A binder for this bacterial ferredoxin has to solve a problem of mixed chemistry. The site is mostly loop, with a short helical stretch, and it sets greasy side chains beside glycines, cysteines, exposed backbone and a charged tail. Covering it means burying the nonpolar parts without stranding the polar ones.

Target sequence: MSDLCTISFPATDYPPLTLQPHQNLSEHLTIQNSPVLFGCRTGICGTCLVEVFGEISPPQLDEQEMLETLAPQQPNARLACQLNCTKNIEIRRLEK

Starting nanobody: EVQLVESGGGLVQAGGSLRLSCVASGIIGERILWAWYRQPPGNERDWVATILKTKPHYADSVKGRFTVSRDNAKNTLYLQMNSLEPEDTATYYCWDNEDYIWGQGTLVTVSS

Predicted complex (target, then binder):
Amino acid sequence: MSDLCTISFPATDYPPLTLQPHQNLSEHLTIQNSPVLFGCRTGICGTCLVEVFGEISPPQLDEQEMLETLAPQQPNARLACQLNCTKNIEIRRLEK
Amino acid sequence: EVQLVESGGGLVQAGGSLRLSCVASGIIGERILWAWYRQPPGNERDWVATILKTKPHYADSVKGRFTVSRDNAKNTLYLQMNSLEPEDTATYYCWDNEDYIWGQGTLVTVSS
Repeated sequence: MSDLCTISFPATDYPPLTLQPHQNLSEHLTIQNSPVLFGCRTGICGTCLVEVFGEISPPQLDEQEMLETLAPQQPNARLACQLNCTKNIEIRRLEK
Repeated sequence: EVQLVESGGGLVQAGGSLRLSCVASGIIGERILWAWYRQPPGNERDWVATILKTKPHYADSVKGRFTVSRDNAKNTLYLQMNSLEPEDTATYYCWDNEDYIWGQGTLVTVSS
């Protein structure tokens, strides 16, 4: 039995979503069910930039380079289209 | 406080061109990432283009026909739409990832 992964969106009206482990967020999150917007879905355009809290795989090298450009010194910034859900996490908009 | 206002929409025949503008007011600091989305009648809002600093990115359906650009002195994002097709008919929205806000939209109608 695989454990489910719950994604919550604190400080929004969106209810939590539940995914199977290792499912990619961009394949399941939409403009209707989440505050997250996607663009290219390949990690190059930055449209899906968010903060993520909880246990999740660290960014690969290409994502890390993008995050250093988009959100320097923001340790929880991630590109949502590059995330696979494995544990329960929170997603928030990136605050300035 | 921050507002995005789109303009430039209208009725155009297939093969025509339009230039959309999105003016941001009430902003402070540099805007790193701006995007255009569109919502065709009866459908969900879809990504059109993002400009990351000066680097544009496009949805496959508009590559080669649309050009996104920005003028930081005017706090304005542009979308140049060429070779318009009826399936480009939609309300076009500007989106700003700094404040996570949408504009009110501007309607583009492409007739055959």

Residues are numbered sequentially along each chain, without an antibody numbering scheme. All structures and binding effects here are computed rather than measured, and may be mistaken.

At the outset, the nanobody's framework lies against the target's Ile31, Gln32 and Leu37 to Cys40. CDR1 and CDR2 cover the target's Ile44 to Thr47 loop and the helix bearing Met66 and Leu70, while CDR3 reaches its tail, Arg93 to Lys96. Each mutant is built from and compared with the best design so far, called the reference.

## Mutant 1: positions 28 and 52

I28T with L52I is predicted to weaken binding, so the starting design remains the reference. Binder position 28 makes no steady contact either way. In CDR2, Leu52 rests on the target's Met66 and Leu70, whereas isoleucine keeps Leu70 and trades Met66 for Cys45. The binder's Arg31 also ends up near the target's Lys96, a potentially repulsive pairing.

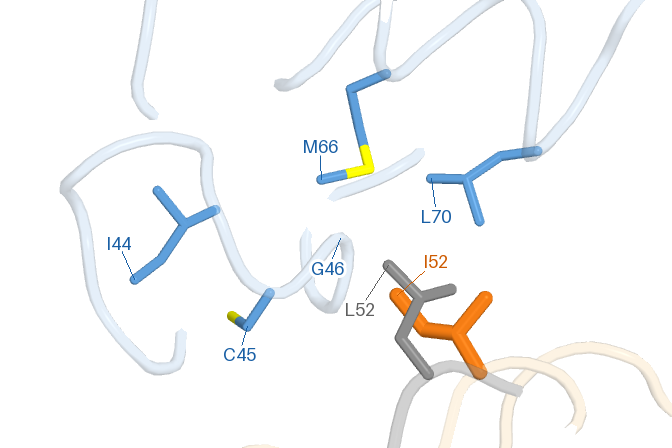
L52I near the target's Cys45, Met66 and Leu70, with the old side chain in gray, the new one in orange and target residues in blue. In every panel, a dashed line is a polar contact in that particular model; some don't hold up in repeat predictions, and the text doesn't count them.

## Mutant 2: positions 33 and 53

Combining L33Y and K53S is expected to hurt badly, and neither is kept. The binder's Leu33 normally lies on the target's Gly46 and Thr47, while its Lys53 only grazes Thr69. The mutant cannot be placed reliably, leaving no new contacts to read. Tyrosine may fit poorly where leucine sits so close to the loop.

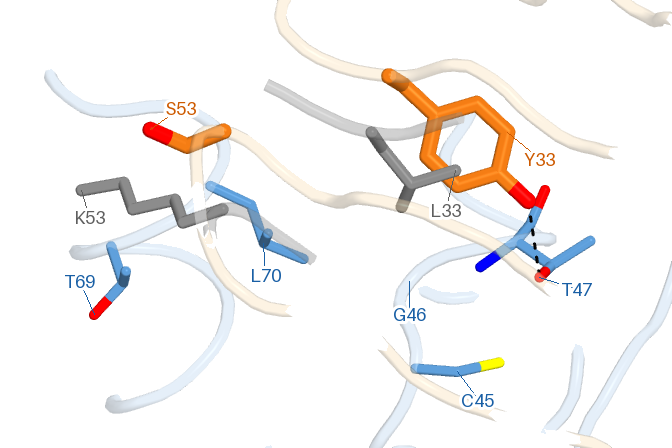
L33Y and K53S with the target's Gly46, Thr47 and Thr69.

## Mutant 3: positions 55, 57 and 97

K55R, H57T and N97L are together predicted to strengthen binding, and this mutant becomes the reference. In CDR2, Thr57 keeps histidine's packing against the target's Ile44 and Cys45, while Arg55 takes over hydrogen bonding to the Ile44 backbone. In CDR3, Leu97 settles onto the target's Leu49, which asparagine only brushed. Better nonpolar contact plausibly outweighs the loss of the salt bridge from binder Glu98 to target Lys96.

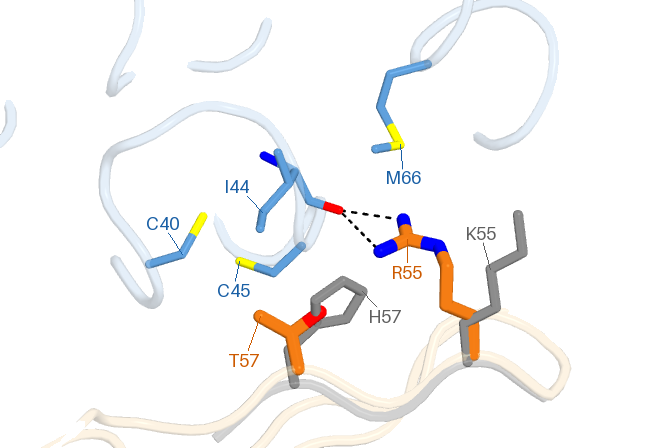
H57T and K55R beside the target's Ile44 and Cys45.

## Mutant 4: positions 55, 95 and 99

The mutant carrying R55L, W95G and D99I is expected to be a weaker binder and is set aside. Each substitution removes something: Arg55's hydrogen bond to the target's Ile44, Trp95's cover over its Leu37, and Asp99's salt bridge to its Lys96. None of the replacements finds a steady partner, so any could be responsible.

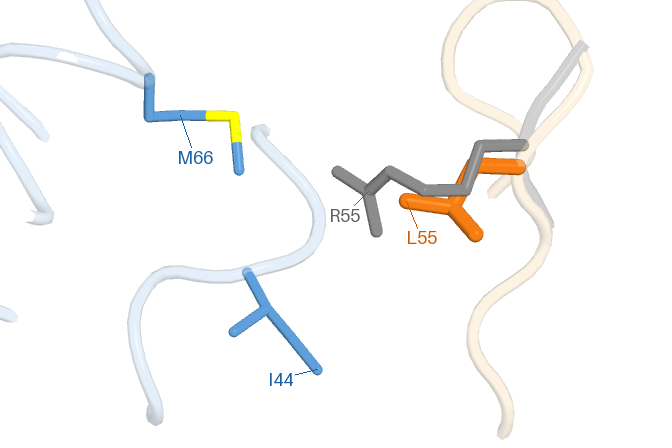
R55L near the target's Ile44 and Met66.

## Mutant 5: positions 55 and 97

R55K plus L97M is predicted to leave binding about the same, and the reference stays. Methionine covers the target's Leu49 as leucine does. Lysine gives up the hydrogen bond to the target's Ile44, suggesting that this bond is dispensable.

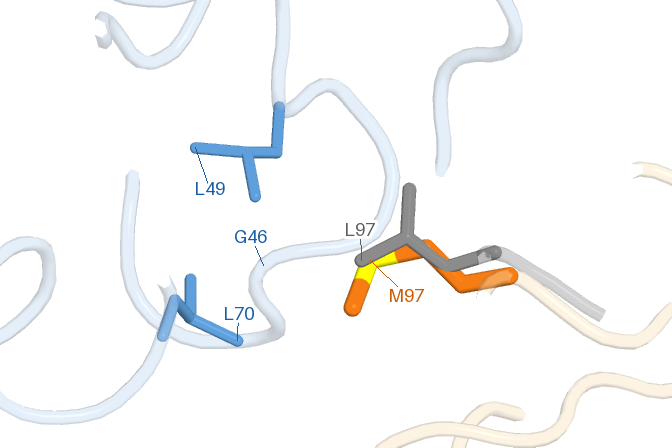
L97M with the target's Gly46, Leu49 and Leu70.

## Mutant 6: positions 33 and 100

L33R and Y100F are predicted to diminish binding and are dropped. Arg33 hydrogen bonds to the target's Gly46 backbone and reaches its Leu49 and Leu70, while Phe100 keeps tyrosine's contact with the target's Arg93 and adds Leu37. However, the binder's Thr50, Leu97 and Trp102 each lose a packing partner. Placing a charge among leucines may also cost more than the hydrogen bond repays.

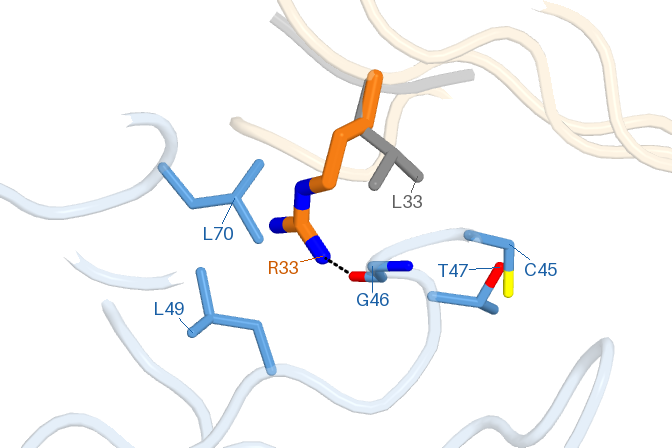
L33R among the target's Gly46, Thr47, Leu49 and Leu70.

## Mutant 7: positions 53 and 57

Pairing K53R with T57D is expected to hurt, leaving the reference unchanged. Arg53 replaces lysine's packing on the target's Thr69 with a hydrogen bond to its backbone. Asp57 meets the target's Ile44 and Cys45 just as threonine does. The contacts show no clear loss, but a carboxylate probably pays to shed water against such nonpolar neighbours.

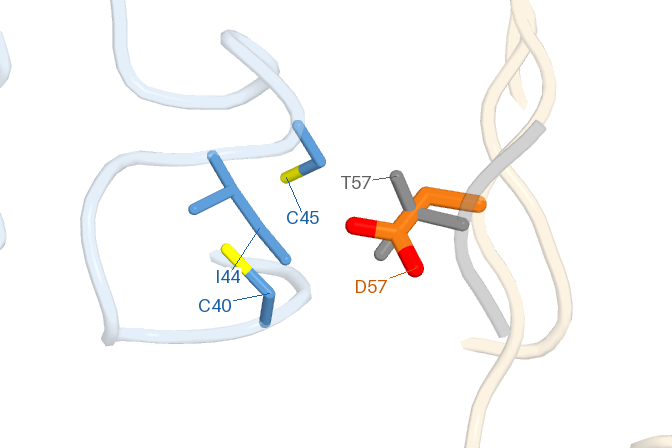
T57D against the target's Cys40, Ile44 and Cys45.

## Mutant 8: positions 50, 55 and 98

T50I, R55E and E98M are predicted to weaken binding and are not retained. Ile50 still touches the target's Cys45 but cannot make threonine's hydrogen bond to Thr47. Glu55 loses hold of the target's Ile44, and Met98, like the glutamate before it, only skims the target. The binder's Trp47 and Thr57 both slip off Cys45, hinting at a disturbed fit around that loop.

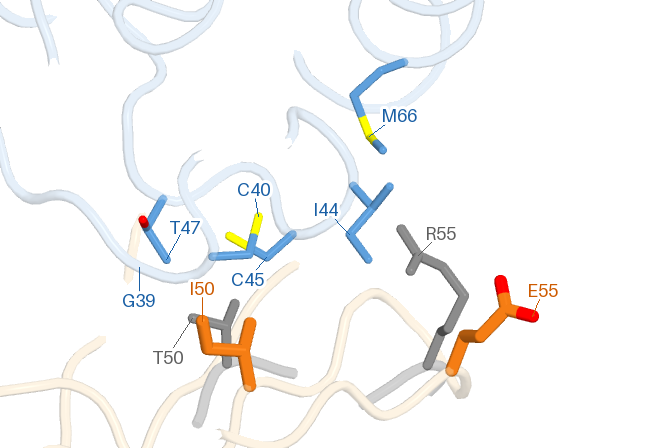
T50I and R55E with the target's Ile44, Cys45 and Thr47.

## Mutant 9: positions 57, 97 and 100

With T57I, L97I and Y100R, the design is expected to be a much weaker binder, so the reference holds. All three keep their packing partners, and Arg100 adds a hydrogen bond to the target's Leu49 backbone. Elsewhere, the binder's Arg45, Trp47 and Arg55 lose contacts. Setting Arg100 against the target's Arg93 may cause repulsion, though the contacts do not fully explain so large a drop.

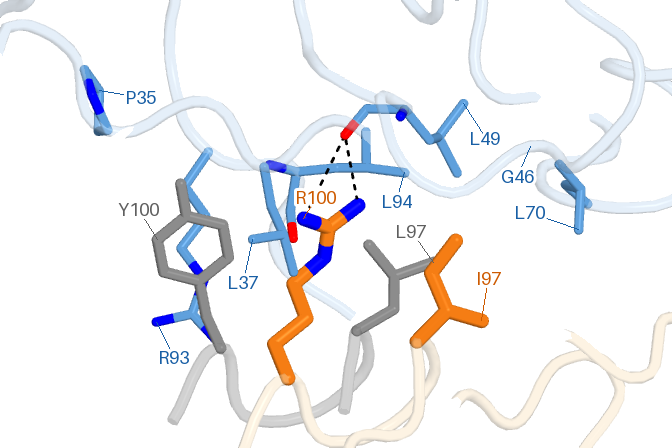
Y100R and L97I near the target's Leu37, Leu49 and Arg93.

## Mutant 10: positions 52 and 53

L52I together with K53L is predicted to diminish binding and is discarded. Ile52 holds the target's Met66 and Leu70, but both binder positions now let go of Thr69. This second setback involving isoleucine suggests that leucine's shape suits the helix better, although neither mutant tests it alone.

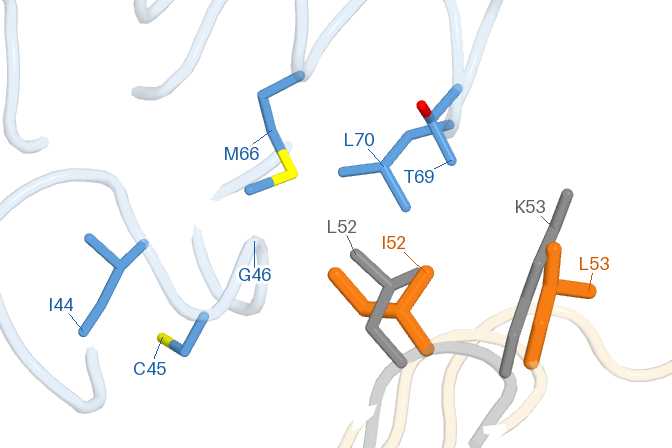
L52I and K53L facing the target's Met66, Thr69 and Leu70.

## Mutant 11: positions 32, 52 and 100

The set I32T, L52A and Y100A is expected to hurt and goes no further. Thr32 sits more firmly on the target's Leu70 than isoleucine does. But Ala52 is too short for the target's Met66 and Thr69, and Ala100 hardly reaches its Arg93. The lost coverage seems to exceed the gain.

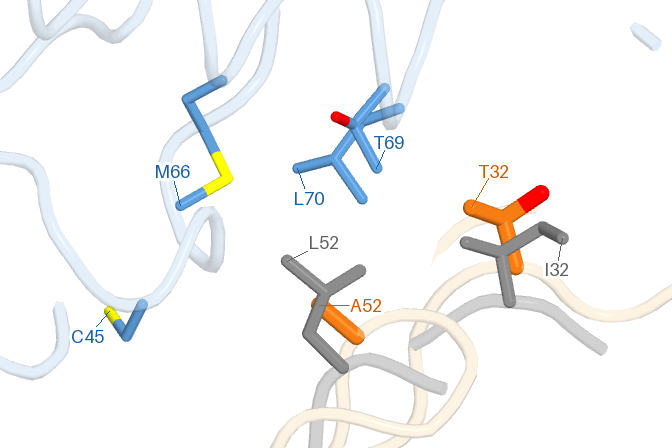
L52A and I32T with the target's Met66, Thr69 and Leu70.

## Mutant 12: positions 50 and 100

For T50V with Y100W, predicted binding is essentially unchanged, and the reference is kept. Valine, close to threonine in shape, stays on the target's Cys45 but lacks the hydrogen bond to Thr47. Trp100 spans the target's Arg93 and Leu37. Either both substitutions are tolerated or one offsets the other.

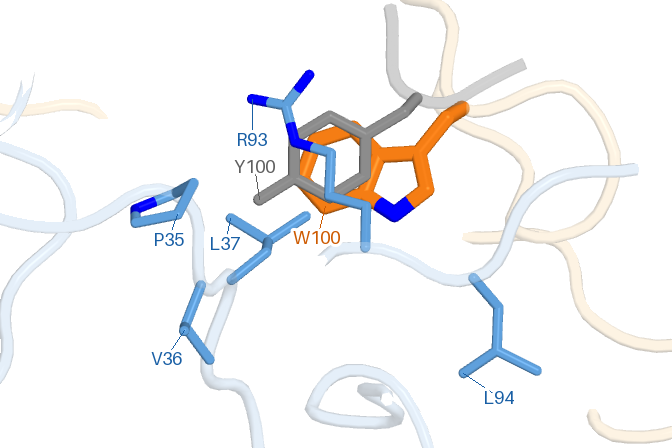
Y100W beside the target's Leu37 and Arg93.

## Mutant 13: positions 33 and 50

L33N and T50S are predicted to weaken binding sharply and are rejected. The original side chains cover the target's Cys45 to Thr47, and with their replacements no dependable complex emerges. Both substitutions strip away nonpolar surface, which this stretch of loop may need.

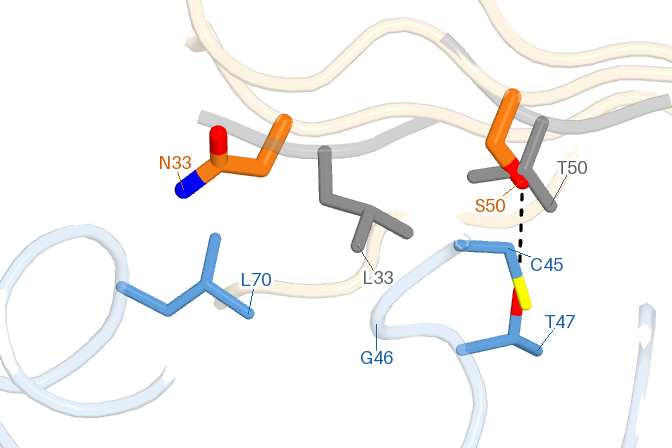
T50S and L33N at the target's Cys45, Gly46 and Thr47.

## Mutant 14: positions 95 and 98

W95I plus E98D is predicted to boost binding, making this the new reference. Glu98 only grazed the target's Lys96, but the shorter Asp98 packs against it and forms a salt bridge. Ile95 makes less contact with the target's Leu37 than tryptophan, while the binder's Leu33 shifts from Thr47 to Leu70 and its Leu97 from Leu49 to Thr47. The salt bridge is a likely contributor, though this repacking may matter too.

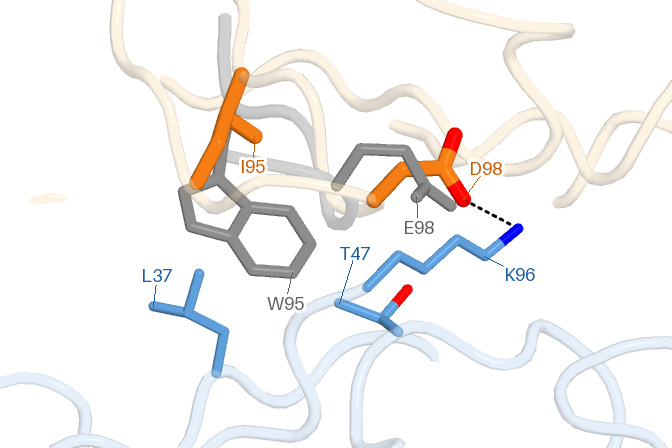
E98D and W95I with the target's Leu37, Thr47 and Lys96.

## Mutant 15: positions 31 and 99

R31N with D99L is expected to help, and both enter the reference. Binder position 31 has no steady contact before or after. Asp99 only brushed the target's Lys96, and Leu99 just as lightly touches Glu95 and Lys96. The benefit may be indirect, since the binder's Asp98 gains a backbone-to-backbone hydrogen bond with Lys96 and a positive charge is removed from CDR1.

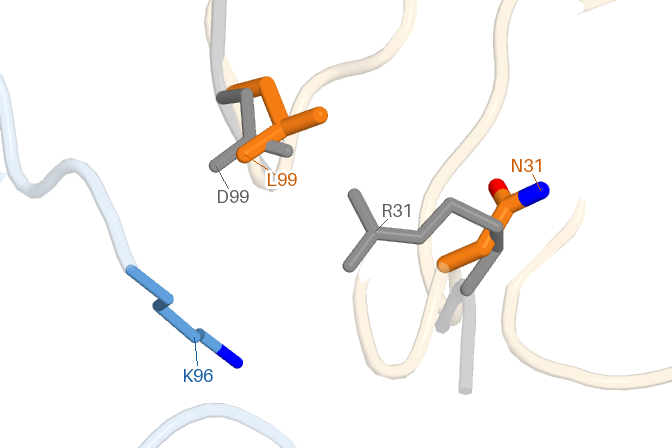
D99L and R31N shown with the target's Lys96.

## Mutant 16: positions 57, 95 and 100

T57R, I95L and Y100G are expected to give a far weaker binder, so the reference stands. The model finds no convincing way to seat this mutant. Arginine could crowd the target's Ile44 and Cys45 where threonine fits, and glycine removes the ring that covers its Arg93 and Glu95. Ile95 only skimmed the target's Leu37, and leucine's effect there is unclear.

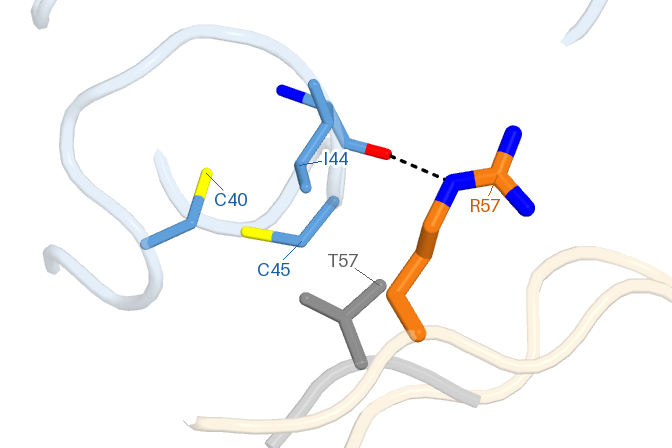
T57R by the target's Cys40, Ile44 and Cys45.

## What this target wants

The best design is mutant 15, which carries R31N, K55R, H57T, W95I, N97L, E98D and D99L. It has a confidently modelled interface and is predicted to bind far better than the start.

Final sequence: EVQLVESGGGLVQAGGSLRLSCVASGIIGENILWAWYRQPPGNERDWVATILKTRPTYADSVKGRFTVSRDNAKNTLYLQMNSLEPEDTATYYCIDLDLYIWGQGTLVTVSS

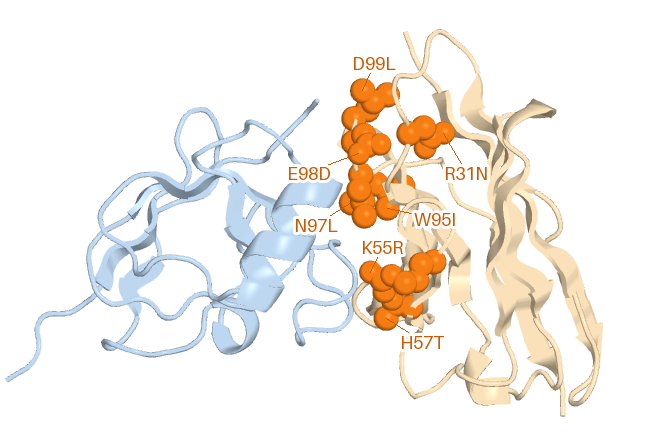
The final complex, with the target in pale blue, the binder in pale orange and side chains that differ from the start as orange spheres.

The predictions favor close, largely nonpolar cover over the target's cysteine loop and helix. That means leucine at binder position 33, over Gly46 and Leu70, and at 52, against Met66, Thr69 and Leu70. Compact threonines at 50 and 57 suit the target's Ile44, Cys45 and Thr47, with valine a possible alternative at 50. The binder's Tyr37, Arg45, Trp47 and Trp102 cover the target's Ile31 and Leu37 to Cys40, though none was varied.

Toward the edges, the favored binder has arginine or lysine at 55, leucine or methionine at 97, aspartate at 98 to pair with the target's Lys96, and tyrosine or perhaps tryptophan at 100 to lie on its Arg93.

The predictions argue against charged residues at binder positions 33 and 57, arginine at 100, and shrinking the side chains at 52 or 100. Because substitutions always came in groups, these preferences are inferences from patterns across mutants.